Side-chain swaps in a minibinder against a colicin/pyocin immunity protein

The target was a protein of the colicin/pyocin immunity family from Micromonosporaceae, possibly a single domain of it.

Target sequence: MDVGDDTKGRALELVRLLRDPRLPDSETDSLLVELVRITRCPHVSDLMFFRDPSLSDQEVVEQALSYRPFT

Starting binder, 81 residues: SPSPEERRMLGAYGIRWTFLIGKALYLIANGYKEEALRRLARAERALRHIIEHERLPPRVRELLEYFLRAVQRARAKYGNN

Backbone model:
Amino acid sequence: MDVGDDTKGRALELVRLLRDPRLPDSETDSLLVELVRITRCPHVSDLMFFRDPSLSDQEVVEQALSYRPFT
Amino acid sequence: SPSPEERRMLGAYGIRWTFLIGKALYLIANGYKEEALRRLARAERALRHIIEHERLPPRVRELLEYFLRAVQRARAKYGNN
Repeated sequence: MDVGDDTKGRALELVRLLRDPRLPDSETDSLLVELVRITRCPHVSDLMFFRDPSLSDQEVVEQALSYRPFT
Repeated sequence: SPSPEERRMLGAYGIRWTFLIGKALYLIANGYKEEALRRLARAERALRHIIEHERLPPRVRELLEYFLRAVQRARAKYGNN
């Protein structure tokens, strides 16, 4: 059984939670740390918040999972 | 050149405070200005507290002061209607 699809699903859930205006500050750090860890993308905040036009949740996840340090 | 511990602090604080500022700007753009301003006010208090009360390597202090100025500018820009 492959567990790789669970990683994409979890990342999508984390992006949605982290973008939610109602997420408490106290829950933010642990969720962000997990998102960076499972995507291996330290720039995920840039993808979520600083892109113009704004990326969809799915686009954020797809680009974060495709991250290469030297590209 | 920063020590390994200083590099870890720069990375962690960079990620946290970039996220917080970015989210506030995103919330403003998406119609949640009042929530964003509350988050920026909390951020300013937290940054002031860290800068005033924690022993920080010089580059880490500079980074946090940069974020504090960014938060203050955002609050001034959006906090007056």

The site on the target combined nonpolar helical residues (L18, L32, M48, F49), a loop spanning D20 to P24, and the acidic pair D25 and D29. The binder faced it with helices 1 and 2. All structures and binding effects came from computer models, and none was measured. Each candidate was built on and compared with the reference, the best design up to that point.

1. The first candidate combined F19→R and Y32→K. Binder F19, in helix 1, had rested against target L18, T28, L32, S45, M48 and F49, and loop residue Y32 against target P21. As a result of the swaps, predicted affinity fell sharply. No reliable binding arrangement emerged. Replacing two aromatic contacts with charges was probably costly, but their shares could not be separated.

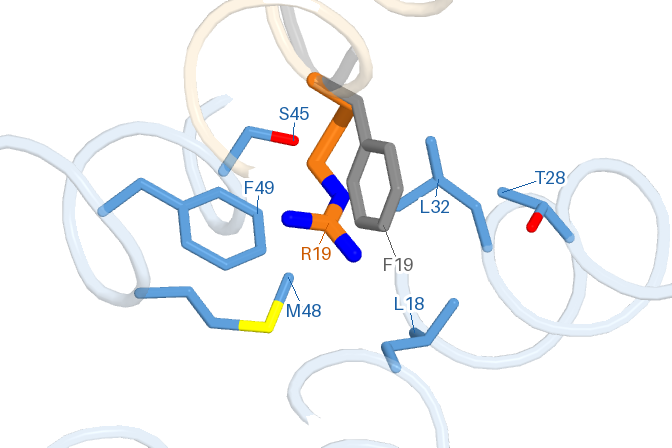
F19→R, overlaid on the earlier design's pose, near target L18, L32 and F49, with the old side chain gray, the new one orange and target residues blue. Each close-up shows one of several predicted models, with close polar atoms joined by dashes; only those that persist from model to model count as bonds in the text.

2. F19→R was next made alone, replacing the same ring. With it in place, the binder was expected to bind less well. The arginine formed a salt bridge with target D29 and still touched L32 and F49, but lost L18, T28, S45 and M48. The new charge pair apparently did not repay the lost nonpolar packing.

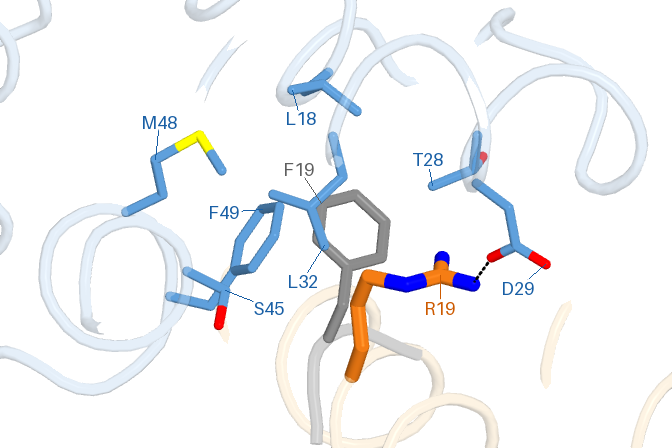
F19→R with target L18, D29, L32 and F49.

3. F19→H was paired with K23→R. Binder K23, one helical turn beyond F19, had hydrogen-bonded to the backbone of target L18 and D20 and lain against F49. The models suggested a less potent binder. R23 kept those contacts and added a bond to the target L23 backbone, while H19 hydrogen-bonded to S45 but lost T28 and M48. The smaller, more polar ring may have been responsible, although neither swap was isolated.

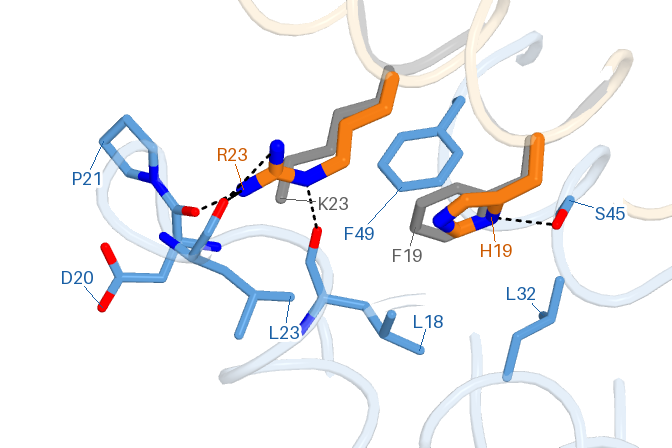
F19→H and K23→R with target L18, D20, L23, S45 and F49.

4. This candidate carried R16→N and F19→Y. In helix 1, R16 had formed a salt bridge with target D29, beside the patch covered by F19. Relative to the reference, the pair was predicted to strongly disfavor complex formation. N16 only grazed target D29 and L32, and Y19 retained just L32 and S45. The lost charge and a poorly accommodated hydroxyl could both have contributed.

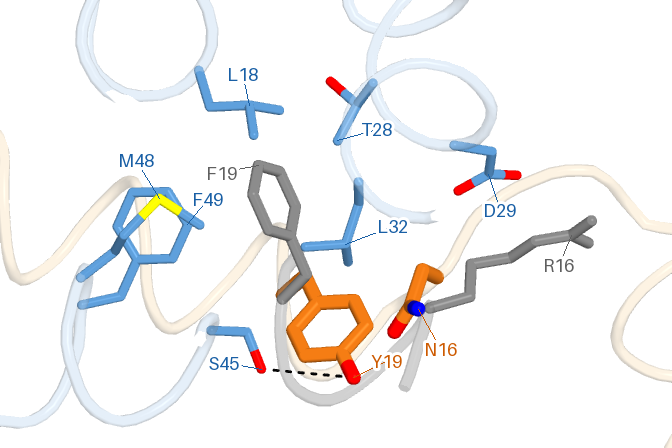
F19→Y and R16→N with target D29, L32, S45 and F49.

5. L27→P and R39→F were introduced together. Binder L27, in helix 1, had touched target P21. R39, in helix 2, had hydrogen-bonded to the backbone of target P21 and L23 and formed a salt bridge with D25. The variant was dropped, with far weaker predicted binding. The models could not place it with confidence. Proline tends to disrupt helices and phenylalanine cannot make arginine's polar bonds, so either could have been at fault.

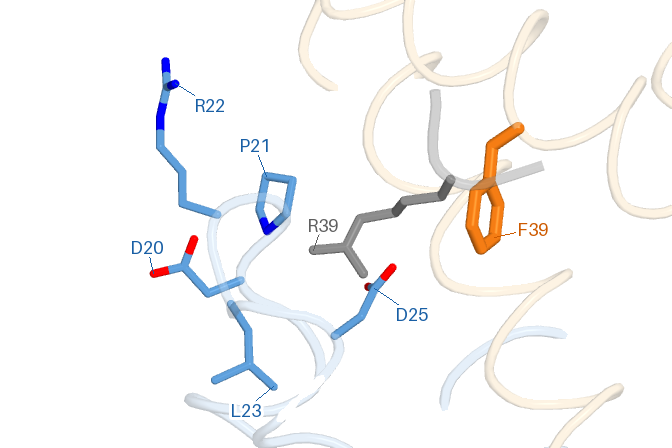
R39→F with target P21, L23 and D25.

6. L20→R changed a helix 1 residue that had no consistent target contact. The candidate was predicted to bind more tightly and became the reference. R20 lay against target D25, suggesting that a long, positive side chain suited this acidic part of the site.

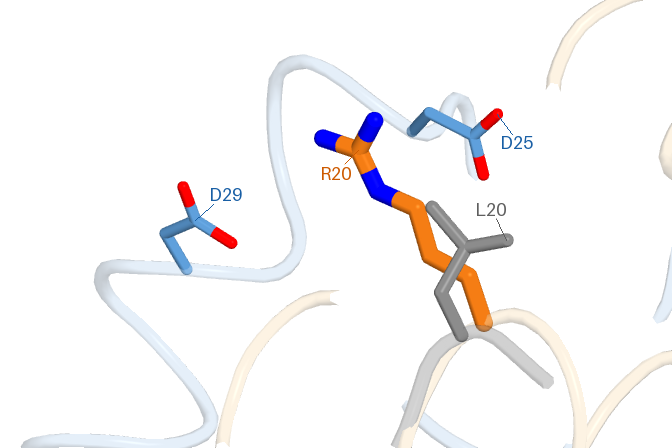
L20→R with target D25 and D29.

7. R16→N was made alone, at the binder residue that paired with target D29. Computed affinity decreased. The short, neutral asparagine hardly reached D29, so the lost salt bridge was the likely cause.

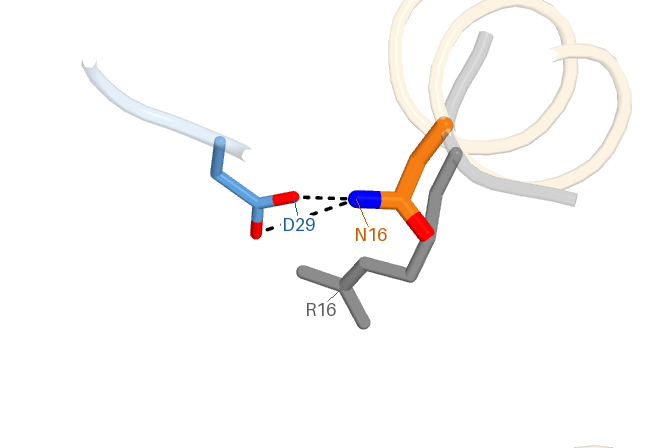
R16→N with target D29.

8. L27→Y replaced the binder leucine resting on target P21. With tyrosine in place, binding was expected to be much worse. Y27 still touched P21 and added both packing and a backbone hydrogen bond with target R19, but binder K23 and Y26 lost their contacts with R19. The larger ring may have displaced its neighbors, although the contacts did not clearly explain so large a penalty.

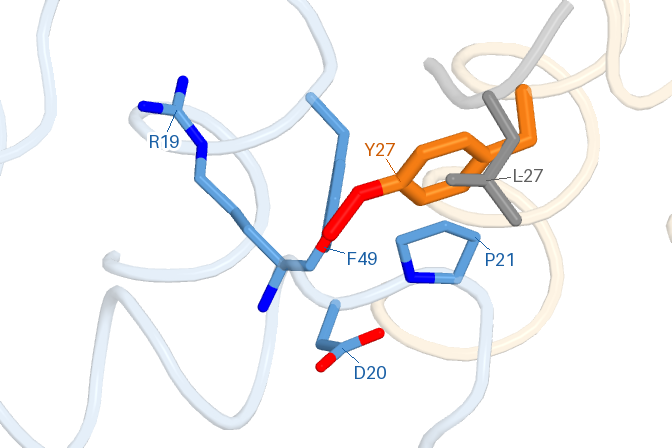
L27→Y with target R19, P21 and F49.

9. T18→G was combined with R20→L. In the reference, binder T18 in helix 1 touched target F50, and R20 touched D25. The swaps were predicted to render the binder far less potent. G18 scarcely met F50, and L20 again had no lasting contact. Undoing the earlier gain probably explained part of the loss, and glycine, which favors helices poorly, may have added to it.

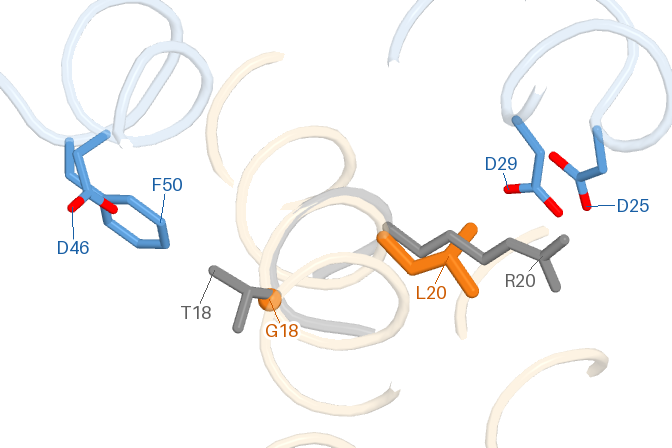
T18→G and R20→L with target D25, D29 and F50.

10. R20→S shortened the binder side chain lying against target D25. In the models, this disfavored complex formation relative to the reference. Serine made no persistent target contact. Polarity alone seemed insufficient without arginine's reach or charge.

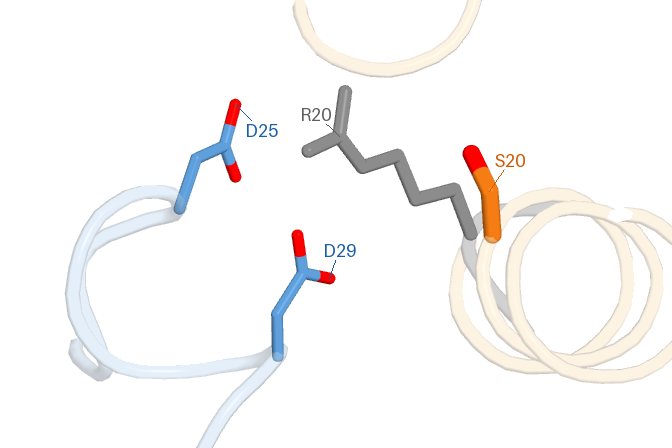
R20→S with target D25 and D29.

11. A43→N altered a helix 2 position, one turn beyond R39, that had no regular contact with the target. The variant was predicted to bind better and was kept as the reference, carrying R20 with it. N43 just reached target D25. An amide could offer that carboxylate a hydrogen bond, but the faint contact seen here explained the gain only weakly.

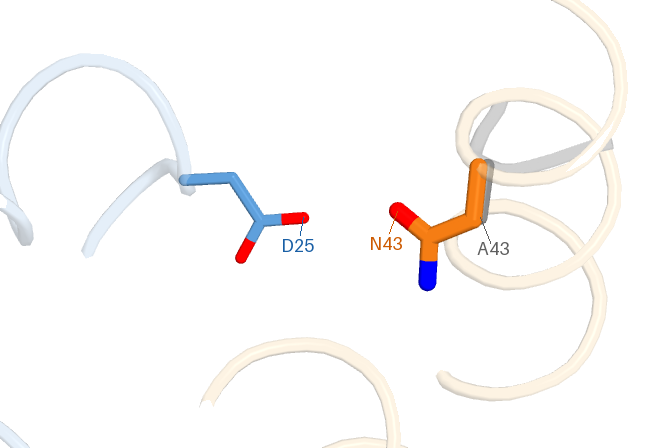
A43→N with target D25.

12. N30→R lengthened a residue late in binder helix 1 that had not consistently touched the target. Predicted binding was about the same, and the reference was retained. The arginine only brushed target S54 and presumably added little at this edge of the site.

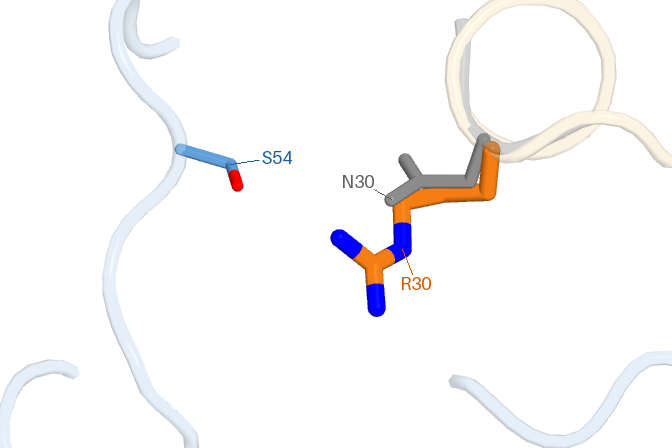
N30→R with target S54.

13. R20→D reversed the charge of a binder residue that now both touched target D25 and formed a salt bridge with D29. As a result, predicted affinity dropped steeply. The aspartate held no stable contact, and binder R39 lost its bonds to the backbone of target P21 and L23. Repulsion from the acidic pair probably unsettled the neighboring interactions too.

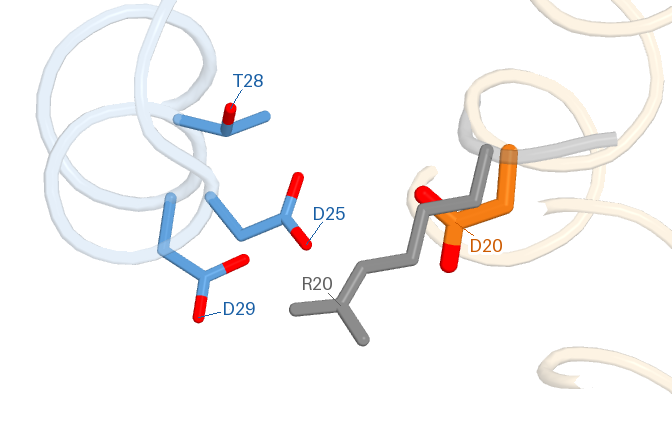
R20→D with target D25, T28 and D29.

14. Y26→V was paired with R39→H. Binder Y26, in helix 1, had leaned on target R19 and F49, while R39 linked the target loop backbone and D25. With both in place, the binder was expected to bind far worse. No dependable complex was modelled. Valine offers less surface than tyrosine, and histidine lacks arginine's length and steady charge, but neither effect was isolated.

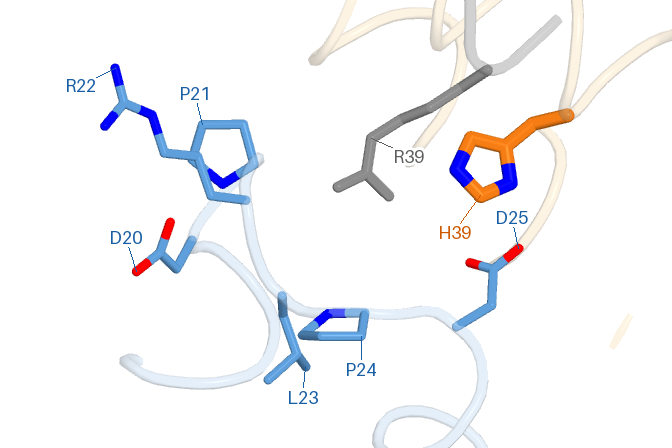
R39→H with target P21, L23 and D25.

15. I15→R and W17→Y both fell in helix 1, where I15 had touched target L32 and W17 had no sustained contact. Together they were predicted to make the binder more potent, and this candidate became the reference. R15 only skimmed target L32 and V33, and Y17 made no stable contact. Elsewhere, binder R20 gained a hydrogen bond to the target D25 backbone, and N43 also hydrogen-bonded to D25. The benefit may therefore have been indirect, and neither swap could be credited alone.

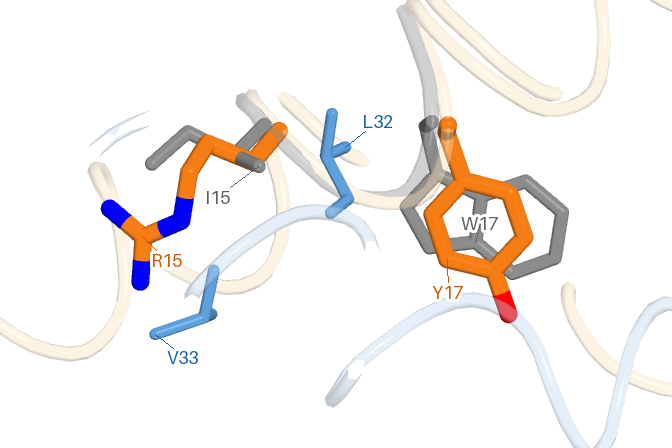
I15→R and W17→Y with target L32 and V33.

16. This candidate carried F19→I and K23→F. Binder F19 had covered target L18, T28, L32, M48 and F49, while K23 had bonded to the L18 and D20 backbone and touched R19 and F49. Complex formation was predicted to be much less favorable. I19 retained only L32. F23 still touched R19 and F49 but could not donate the hydrogen bonds. Both losses plausibly mattered.

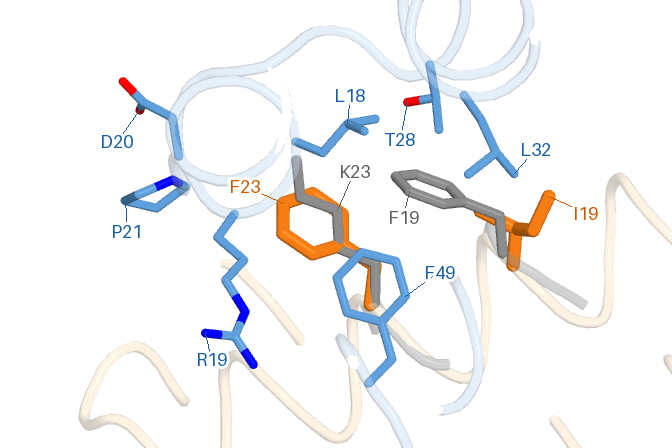
K23→F and F19→I with target L18, R19, D20, L32 and F49.

17. F19→L placed an aliphatic side chain on the same nonpolar patch. The variant was dropped, with much weaker computed binding. Leucine kept target T28, L32 and F49 but lost L18 and M48. Hydrophobicity alone was apparently not enough, and the size and flat shape of the phenyl ring seemed to matter.

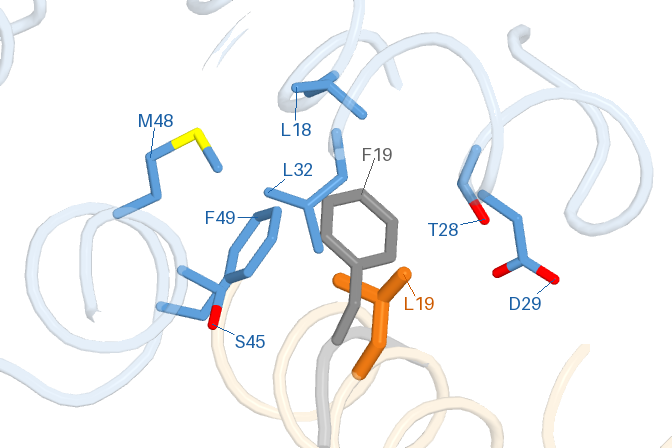
F19→L with target L18, T28, L32, M48 and F49.

The best design overall was candidate 15, which carried I15→R, W17→Y, L20→R and A43→N. Its interface was modelled with confidence, and it was predicted to bind far better than the starting binder.

Final sequence: SPSPEERRMLGAYGRRYTFRIGKALYLIANGYKEEALRRLARNERALRHIIEHERLPPRVRELLEYFLRAVQRARAKYGNN

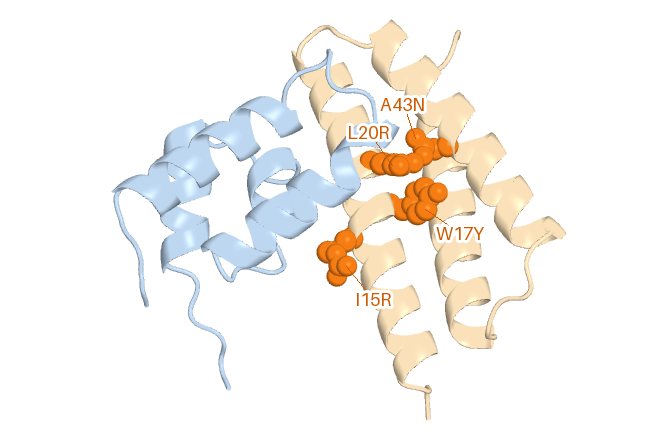
The final complex, with the target pale blue, the binder pale orange and side chains that differ from the start as orange spheres.

The predictions favored phenylalanine at binder position 19, spanning the nonpolar patch around target L18, L32, M48 and F49. Beside it, they favored long cations and hydrogen-bond donors facing the target's acidic pair: R16 at D29, R20 at both D25 and D29, and R39 and N43 at D25. Binder K23 and R39 also bonded to the target backbone in and beside the loop, while Y26, L27 and Y32 covered target R19, F49 and P21. Support for keeping K23, Y26, Y32 and R39 was less direct, because each changed only in combination, as did the favored R15 and Y17.

The predictions argued against replacing F19 with charged, polar or aliphatic residues, shortening or neutralizing R16 or R20, placing an acid at position 20, and enlarging L27 to tyrosine. Every gain left the F19 anchor intact and came with added binder contact at target D25.